The surface this antibody Fv covers on the META domain-containing protein of Parapedobacter tibetensis is a set of strands bearing aromatic and charged side chains, bordered by loops. Structures and outcomes alike are computed, with no experimental confirmation.

Target: MIPFLLQIAGETQENSPVYIRFDKAKGSVNGFSGCNRFFGNFHNQDDYIKFNQLASTRMACAEAHKNKLEQEFLAILRDELLRFDVADQTLNIYKDDKLLLMFGLGPLEAL

Starting Fv: VH: QVQLQESGPGLVAPSQSLSITCTVSGFSLTSSFVNWVRQPPGKGLEWLGMINPAGNTGYNSALKSRLSISKDNSKSQVFLKMNSLHTDDTARYYCAREVPEVLLYWGQGTTLTVSS VL: DIVLTQSPASLSASVGETVTITCRASGNVRDFLAWYQQKQGKSPQLLVYYADNLLDGVPSRFSGSGSGTQYSLKINSLQPEDFGSYYCQHSFLDPWTFGGGTKLEIK

Folding the sequences together gives this model.
């Protein structure tokens, strides 16, 4: 299942190419943050999730708003205390009960 | 239905430049990566490069000085340009749609012959 | 750049045999490793992604395995339609590279 970004900080993202992929067996994560590929590790326990060692390629988008959106996305993932849930084909990431990221879940072959 | 189709000149003289067009349908170039791969006659596959949804590119290290990948999102077209052609550039050229880190959908390829 | 070394370069086998093709990476590709089949005159087709995930519709006699720098594609109970060339490919970091290929011939 490849989660693609639907919302960031309450703002809808139509047809966003931003995605995150989890490998639960290895505790690894990778994806595309808008301008760059990224990869790292994650750990989750109960409804908490934490991302570690996030690294990315170093390209800039031509459009400034895409660079800012990428920076916001990665900054959210780097936060120390996030909660998550999965509901009705969405993956949701929270800080202090605020929804910060919503991803739509879909099978690889549907892309 | 996802489709990719390459079109190019077929035959080009050495030292000239190549331009191959990949026309896509069934997906948007603003949401997908497209990669280029070539295969010389009787030989293996060689990755040439890619263009991401934002228009950023990455290239094969050995060919980087001669390659340029660009796209026109509104026309659903991706372009491969290669300068200073050699006879060793004779190959079948493919474009492929990347589905997160794998090349799931391929065009049929177009053959380029570099000969005087 | 990460170099992928496939072995064997060519292989002949009979229907019903089990074959294994290997792919050795010059650096850790973190399971970003795919296997493609290419039949004569056709475009490559994805078989296995992320080292060991079989694409839907690919026969279950195909399996991928490995980690780090060592990966394998195994074909159990070889069928006539399995002849062709096989390529591994890593997608960890740019530049991506393919292995040199393995030509599988059926006796």
């Amino acid at each position: 299942m490849i989660p693609f970004l639907l919302q960031i900080a309450g703002e809808t993202q139509e047809n966003s190419p931003v995605y995150i992929r989890f490998d639960k067996a290895k505790g690894s994560v990778n994806g595309f943050s808008g301008c760059n590929r990224f990869f790292g590790n994650f750990h989750n326990q109960d409804d908490y999730i934490k991302f570690n060692q996030l690294a990315s390629t170093r390209m800039a988008c031509a459009e400034a708003h895409k660079n800012k959106l990428e920076q916001e996305f990665l900054a959210i993932l780097r936060d120390e205390l996030l909660r998550f849930d999965v509901a009705d084909q969405t993956l949701n990431i929270y800080k202090d009960d605020k929804l910060l990221l919503m991803f739509g879940l879909g099978p690889l072959e549907a892309l | 239905q996802v489709q990719l189709q390459e079109s190019g000149p077929g035959l080009v003289a050495p030292s000239q430049s190549l331009s191959i067009t990949c026309t896509v349908s069934g997906f948007s170039l603003t949401s997908s990566f497209v990669n280029w791969v070539r295969q010389p006659p009787g030989k293996g596959l060689e990755w040439l490069g890619m263009i991401n949804p934002a228009g950023n590119t990455g290239y094969n290290s050995a060919l980087k000085s001669r390659l340029s990948i660009s796209k026109d999102n509104s026309k659903s077209q991706v372009f491969l340009k290669m300068n200073s052609l050699h006879t060793d550039d004779t190959a079948r050229y493919y474009c492929a749609r990347e589905v997160p880190e794998v090349l799931l959908y391929w065009g049929q390829g177009t053959t380029l012959t570099v000969s005087s | 750049d990460i170099v992928l070394t496939q072995s064997p370069a060519s292989l002949s086998a009979s229907v019903g045999e089990t074959v294994t093709i290997t792919c050795r990476a010059s650096g850790n590709v973190r399971d970003f490793l795919a296997w493609y089949q290419q039949k004569q005159g056709k475009s490559p087709q994805l078989l296995v992604y992320y080292a060991d995930n079989l694409l839907d519709g690919v026969p279950s006699r195909f399996s991928g395995s490995g980690s780090g720098t060592q990966y394998s594609l195994k074909i159990n109970s070889l069928q006539p339609e399995d002849f062709g060339s096989y390529y591994c490919q890593h997608s960890f970091l740019d530049p991506w590279t393919f292995g040199g290929g393995t030509k599988l011939e059926i006796k």

Binder residues are marked HC (heavy chain) or LC (light chain), and unmarked residues are the target's. Numbering is sequential along each chain. Each trial alters the parent sequence, meaning the best design so far.

## Trial 1

The predicted effect of HC F33Y with LC D56P on affinity is strongly detrimental. In the parent sequence, HC Phe33 rests against Phe32 and Arg37, while LC Asp56 sits near the like-charged Glu109. The variant cannot be placed reliably, so any fault in the added hydroxyl or the proline stays hidden.

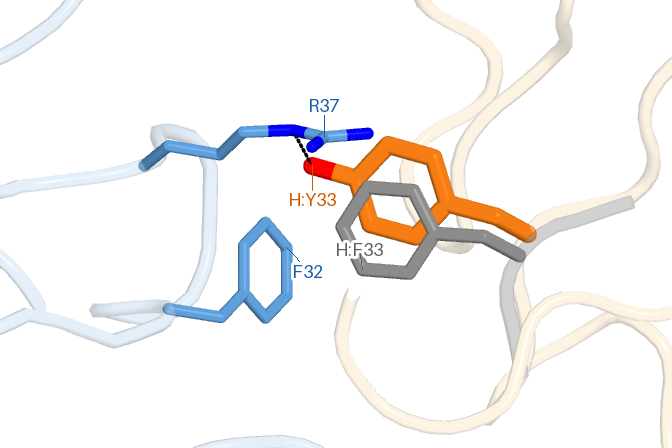
HC F33Y beside Phe32 and Arg37, with the old side chain gray, the new one orange and target residues blue. The close-ups each come from a single predicted structure, whose polar contacts are dashed; the description keeps to bonds found in a majority of the models.

## Trial 2

Checked in silico, HC F33W/E101Y looks like a major downgrade. HC Glu101, in CDR-H3, hydrogen-bonds to Tyr19 and Asn30 and forms a salt bridge with Arg37. Tyrosine lacks its charge, and tryptophan enlarges HC Phe33. Either could explain why no dependable pose emerges.

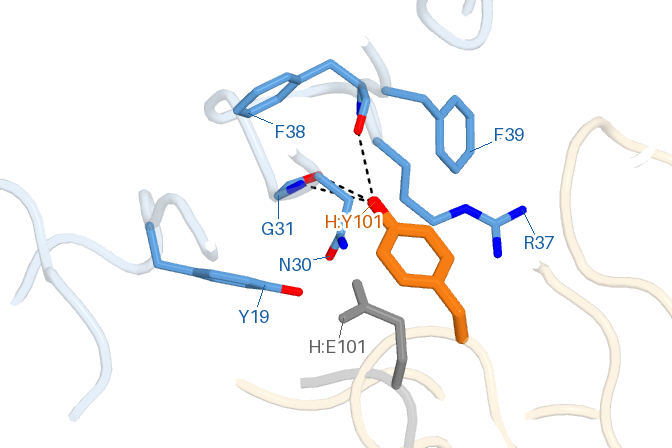
HC E101Y among Tyr19, Asn30, Arg37 and Phe39.

## Trial 3

With HC E101W/Y105N, the binder is predicted to bind far more weakly than the parent sequence. Again the pose is uncertain. HC Tyr105 only grazes Glu109, so the likelier cause is a bulky ring replacing the well-connected carboxylate of HC Glu101.

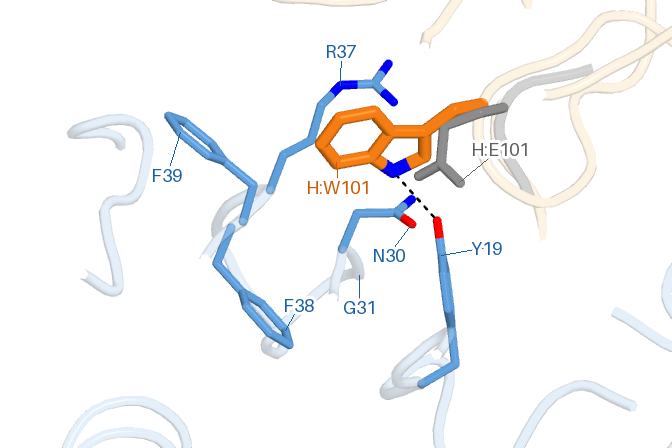
HC E101W with Tyr19, Asn30, Arg37 and Phe39.

## Trial 4

The likely effect of HC S32R/F33I is that predicted binding gets much weaker. HC Ser32 has no consistent partner, and isoleucine removes the flat ring lying against Phe32 and Arg37. No trustworthy pose results. Every replacement of HC Phe33 has fared badly, suggesting a close fit, though each has a companion swap.

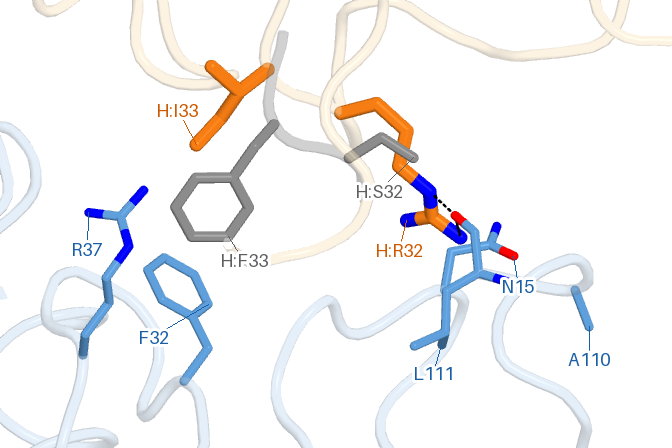
HC S32R/F33I near Asn15, Phe32 and Arg37.

## Trial 5

If HC N56Y and LC D56Y are introduced, binding is expected to weaken sharply. HC Asn56 hydrogen-bonds to the backbone of Cys35 and Ala60. Its replacement spreads over Met59, Ala60 and Cys61 and bonds to the Ala60 and Ala62 backbone, but releases Cys35. HC Asn52 also leaves Phe32, while LC Tyr56 leans on Glu109. The new contacts seem a poor exchange for the old.

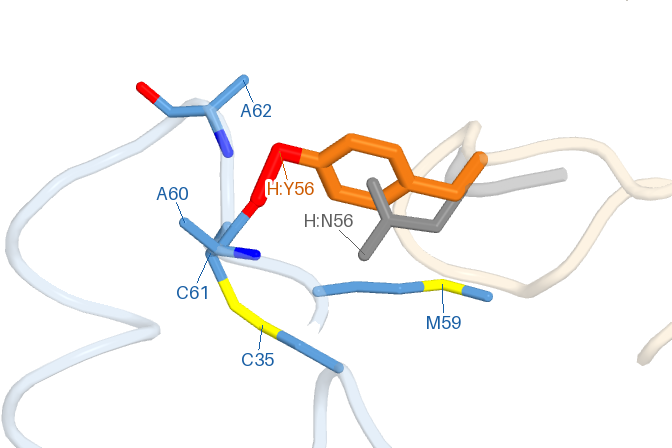
HC N56Y beside Cys35 and the stretch from Met59 to Ala62.

## Trial 6

For HC S31W/N56R with LC Y50F, the computed effect on affinity is highly detrimental. HC Trp31 reaches Pro17 and Leu108, but LC Phe50 only brushes Arg21, where tyrosine packed. HC Arg56 keeps Met59 and the Ala60 bond yet loses the bond to Cys35, a possible cause shared with trial 5.

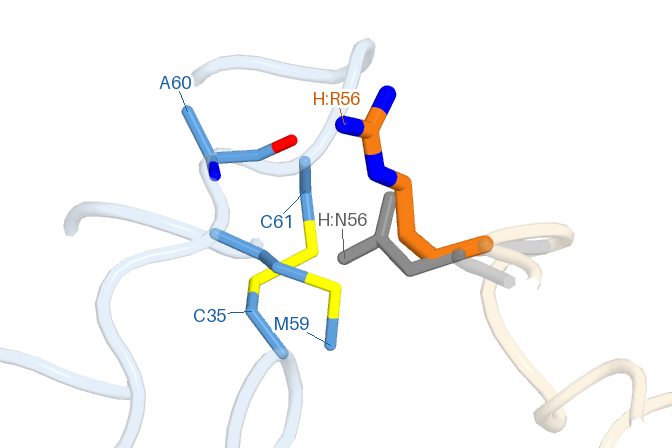
HC N56R with Cys35, Met59, Ala60 and Cys61.

## Trial 7

In silico, HC N52P/R97K with LC F32Y looks like a wash. HC Pro52 stays on Phe32 but cannot donate asparagine's hydrogen bond to Cys35. HC Lys97 trades a bond to the Leu111 backbone for a salt bridge with Glu109, and LC Tyr32 adds Phe39 packing and a bond to the Val29 backbone. Gains and losses may cancel, and the starting design remains the parent sequence.

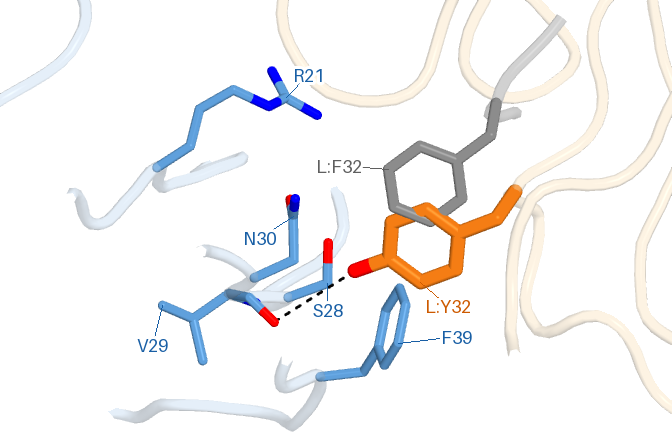
LC F32Y near Val29, Asn30 and Phe39.

## Trial 8

Carrying HC S31L/E101D and LC W96F, the binder is predicted to bind more strongly than the parent sequence. HC Leu31 packs against Asn15 and Pro17, which serine scarcely reached. HC Asp101, though shorter, keeps the bonds to Tyr19 and Asn30 and the Arg37 salt bridge. LC Phe96 settles against Arg37 where tryptophan only grazed it, and LC Leu93 joins in. Closer packing around preserved polar contacts plausibly explains the gain. All three swaps carry forward.

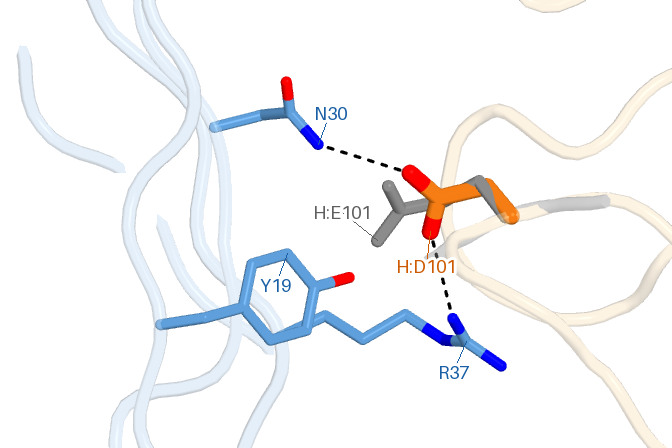
HC E101D with Tyr19, Asn30 and Arg37.

## Trial 9

LC F32L/Y50D is likely to make modelled binding stronger. LC Leu32 keeps phenylalanine's contact with Asn30 but gives up Phe39. LC Asp50 replaces ring packing on Arg21 with a salt bridge, and HC Asp101 now touches that arginine too. Neither swap can claim the credit alone, and both enter the parent sequence.

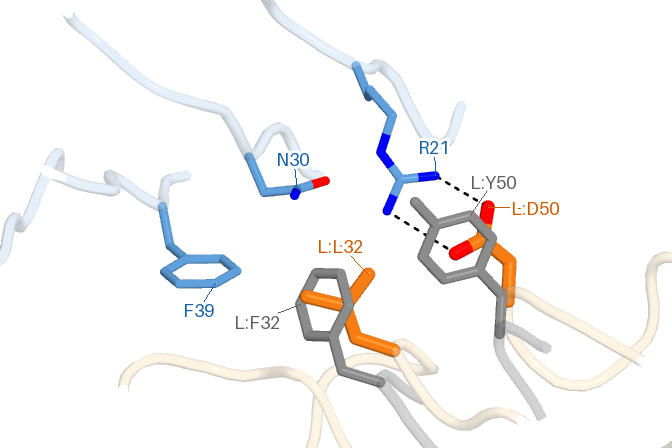
LC F32L/Y50D beside Arg21, Asn30 and Phe39.

## Trial 10

If HC V102I and LC D50Y are introduced, binding is expected to improve. The extra carbon of HC Ile102 lets it pack on Leu108, which valine hardly met. The restored LC Tyr50 gives up the Arg21 salt bridge and lies against Ile2, Arg21 and Leu108. HC Tyr105 gains a hydrogen bond to Glu109, while HC Asp101 loses its salt bridge to Arg37. Better hydrophobic burial appears to outweigh both lost charge pairs. This becomes the parent sequence.

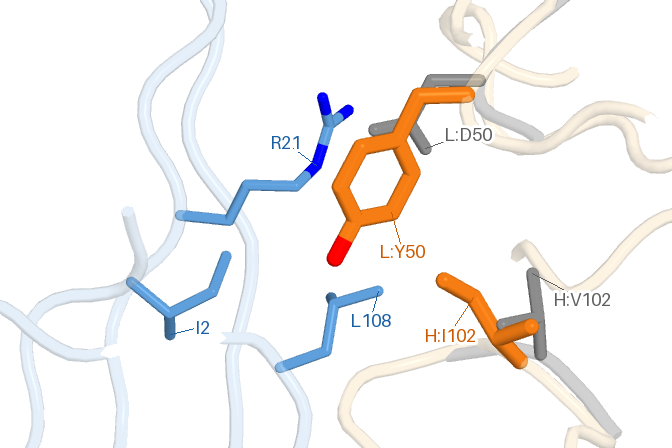
LC D50Y and HC V102I around Ile2, Arg21 and Leu108.

## Trial 11

The predicted effect of HC L31F/N56F on affinity is severely detrimental. HC Phe31 keeps only Asn15, losing leucine's hold on Pro17 and Leu111. HC Phe56 covers Cys35 and Met59 through Cys61, but its ring cannot make the hydrogen bond to Cys35. HC Tyr105 also leaves Glu109. HC Asp101 regains its Arg37 salt bridge, apparently too little to compensate.

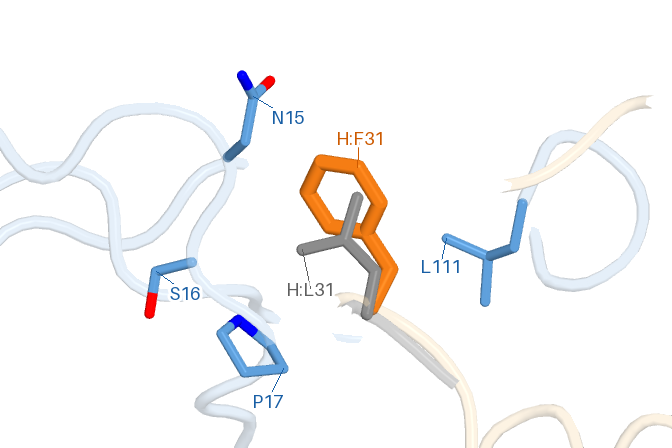
HC L31F with Asn15, Ser16, Pro17 and Leu111.

## Trial 12

Checked in silico, HC P53L/R97G looks like a steep downgrade. HC Pro53 nestles against Pro17 and Phe32, whereas HC Arg97 now only skims Glu109 and Leu111. The variant has no reliable pose. Losing a proline and adding a glycine could loosen both CDR loops.

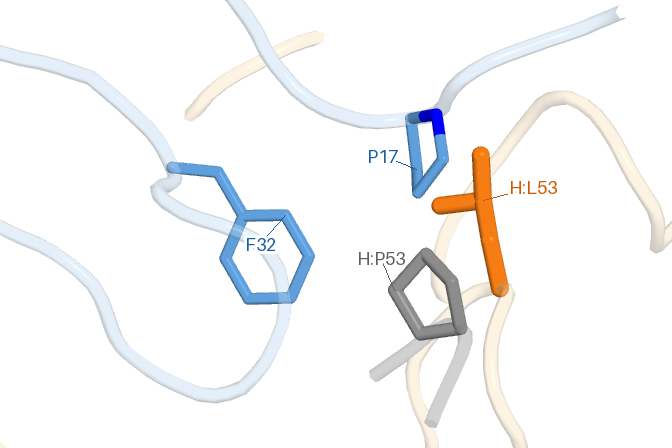
HC P53L beside Pro17 and Phe32.

## Trial 13

With HC P53R/E98P, the binder is computed to bind far more weakly than the parent sequence. It adopts a different pose, with HC Arg53 meeting Phe4, Asn15 and Ser16 instead of Pro17 and Phe32. HC Pro98 finds no lasting partner where glutamate paired with Arg37. Either lost anchor could account for the shift.

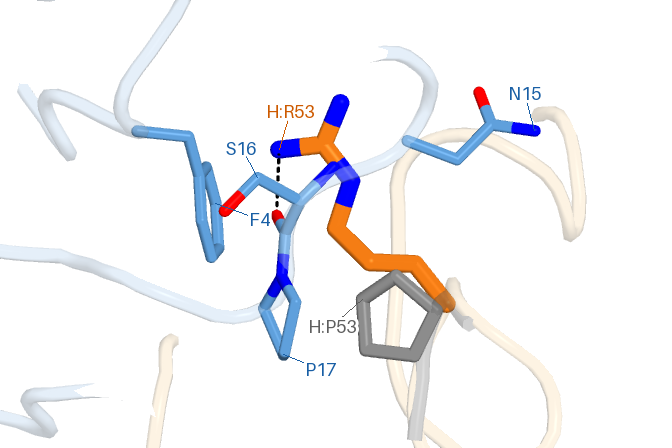
HC P53R near Phe4, Asn15, Ser16 and Pro17, with the old binder laid onto the new pose.

## Trial 14

The likely effect of HC L31G/N52W is much weaker predicted binding. HC Gly31 abandons nearly all of leucine's packing. HC Trp52 touches a broad patch including Phe32, Arg37 and Met59, but the hydrogen bonds to Cys35 from both HC Asn52 and HC Asn56 disappear. Since proline was tolerated at HC 52 in trial 7, the trouble may lie in tryptophan's bulk or in the missing leucine.

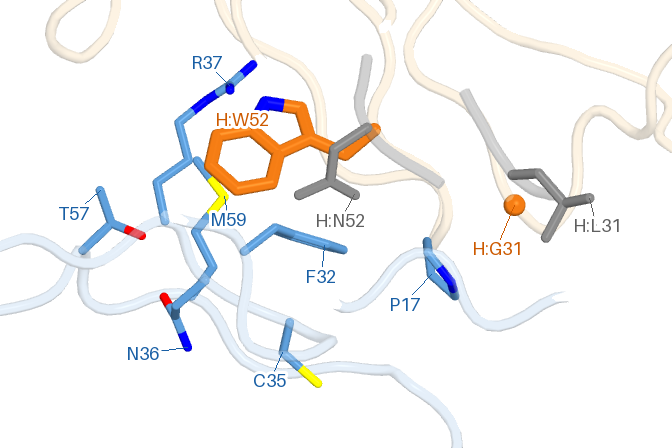
HC L31G/N52W with Pro17, Phe32, Cys35, Arg37 and Met59.

## Trial 15

If HC N56V/I102W is introduced, binding is expected to weaken greatly. HC Val56 contacts Met59 and Cys61 but has no polar group to offer Cys35. HC Trp102 leaves Leu108 and just grazes Arg21, suggesting it is too large for isoleucine's place. Nearby, HC Pro100 loses Phe4, and HC Asp101 stops packing on Tyr19.

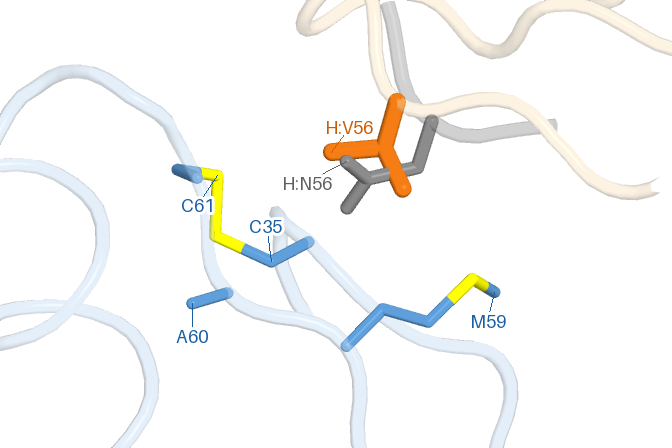
HC N56V with Cys35, Met59, Ala60 and Cys61.

## The resulting design

The best design comes from trial 10 and carries HC S31L/E101D/V102I and LC F32L/W96F. Its modelled interface is confident, and its predicted binding is far better than that of the starting Fv.

Sequence: VH: QVQLQESGPGLVAPSQSLSITCTVSGFSLTLSFVNWVRQPPGKGLEWLGMINPAGNTGYNSALKSRLSISKDNSKSQVFLKMNSLHTDDTARYYCAREVPDILLYWGQGTTLTVSS VL: DIVLTQSPASLSASVGETVTITCRASGNVRDLLAWYQQKQGKSPQLLVYYADNLLDGVPSRFSGSGSGTQYSLKINSLQPEDFGSYYCQHSFLDPFTFGGGTKLEIK

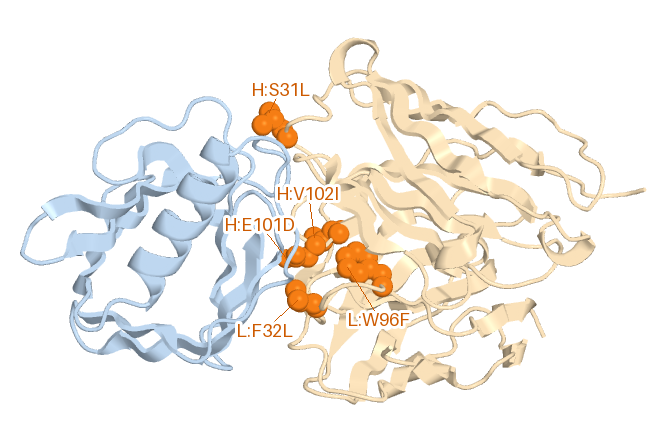
The whole final complex, with the target pale blue, the binder pale orange and side chains that differ from the start as orange spheres.

## What this target wants

Because the swaps come in groups, these preferences are inferences. At the center, the predictions favor HC Phe33 and HC Pro53 against Phe32, and an acid at HC 101 bonding to Tyr19 and Asn30. Arg37 suits a salt bridge from HC Glu98, with packing from LC Leu93 and LC Phe96. HC Asn56 is worth keeping, as every replacement loses the hydrogen bond to the Cys35 backbone and belongs to a much poorer design.

Around that center, the predictions favor medium-sized aliphatic side chains: HC Leu31 on Pro17, HC Ile102 on Leu108, and LC Leu32 on Arg21 and Asn30. LC 50 accepts aspartate opposite Arg21, but the best design uses tyrosine, which also covers Ile2 and Leu108.

The predictions argue against large aromatics at HC 31, 52, 56, 101 and 102, and against trading a backbone hydrogen bond at HC 56 for broader packing.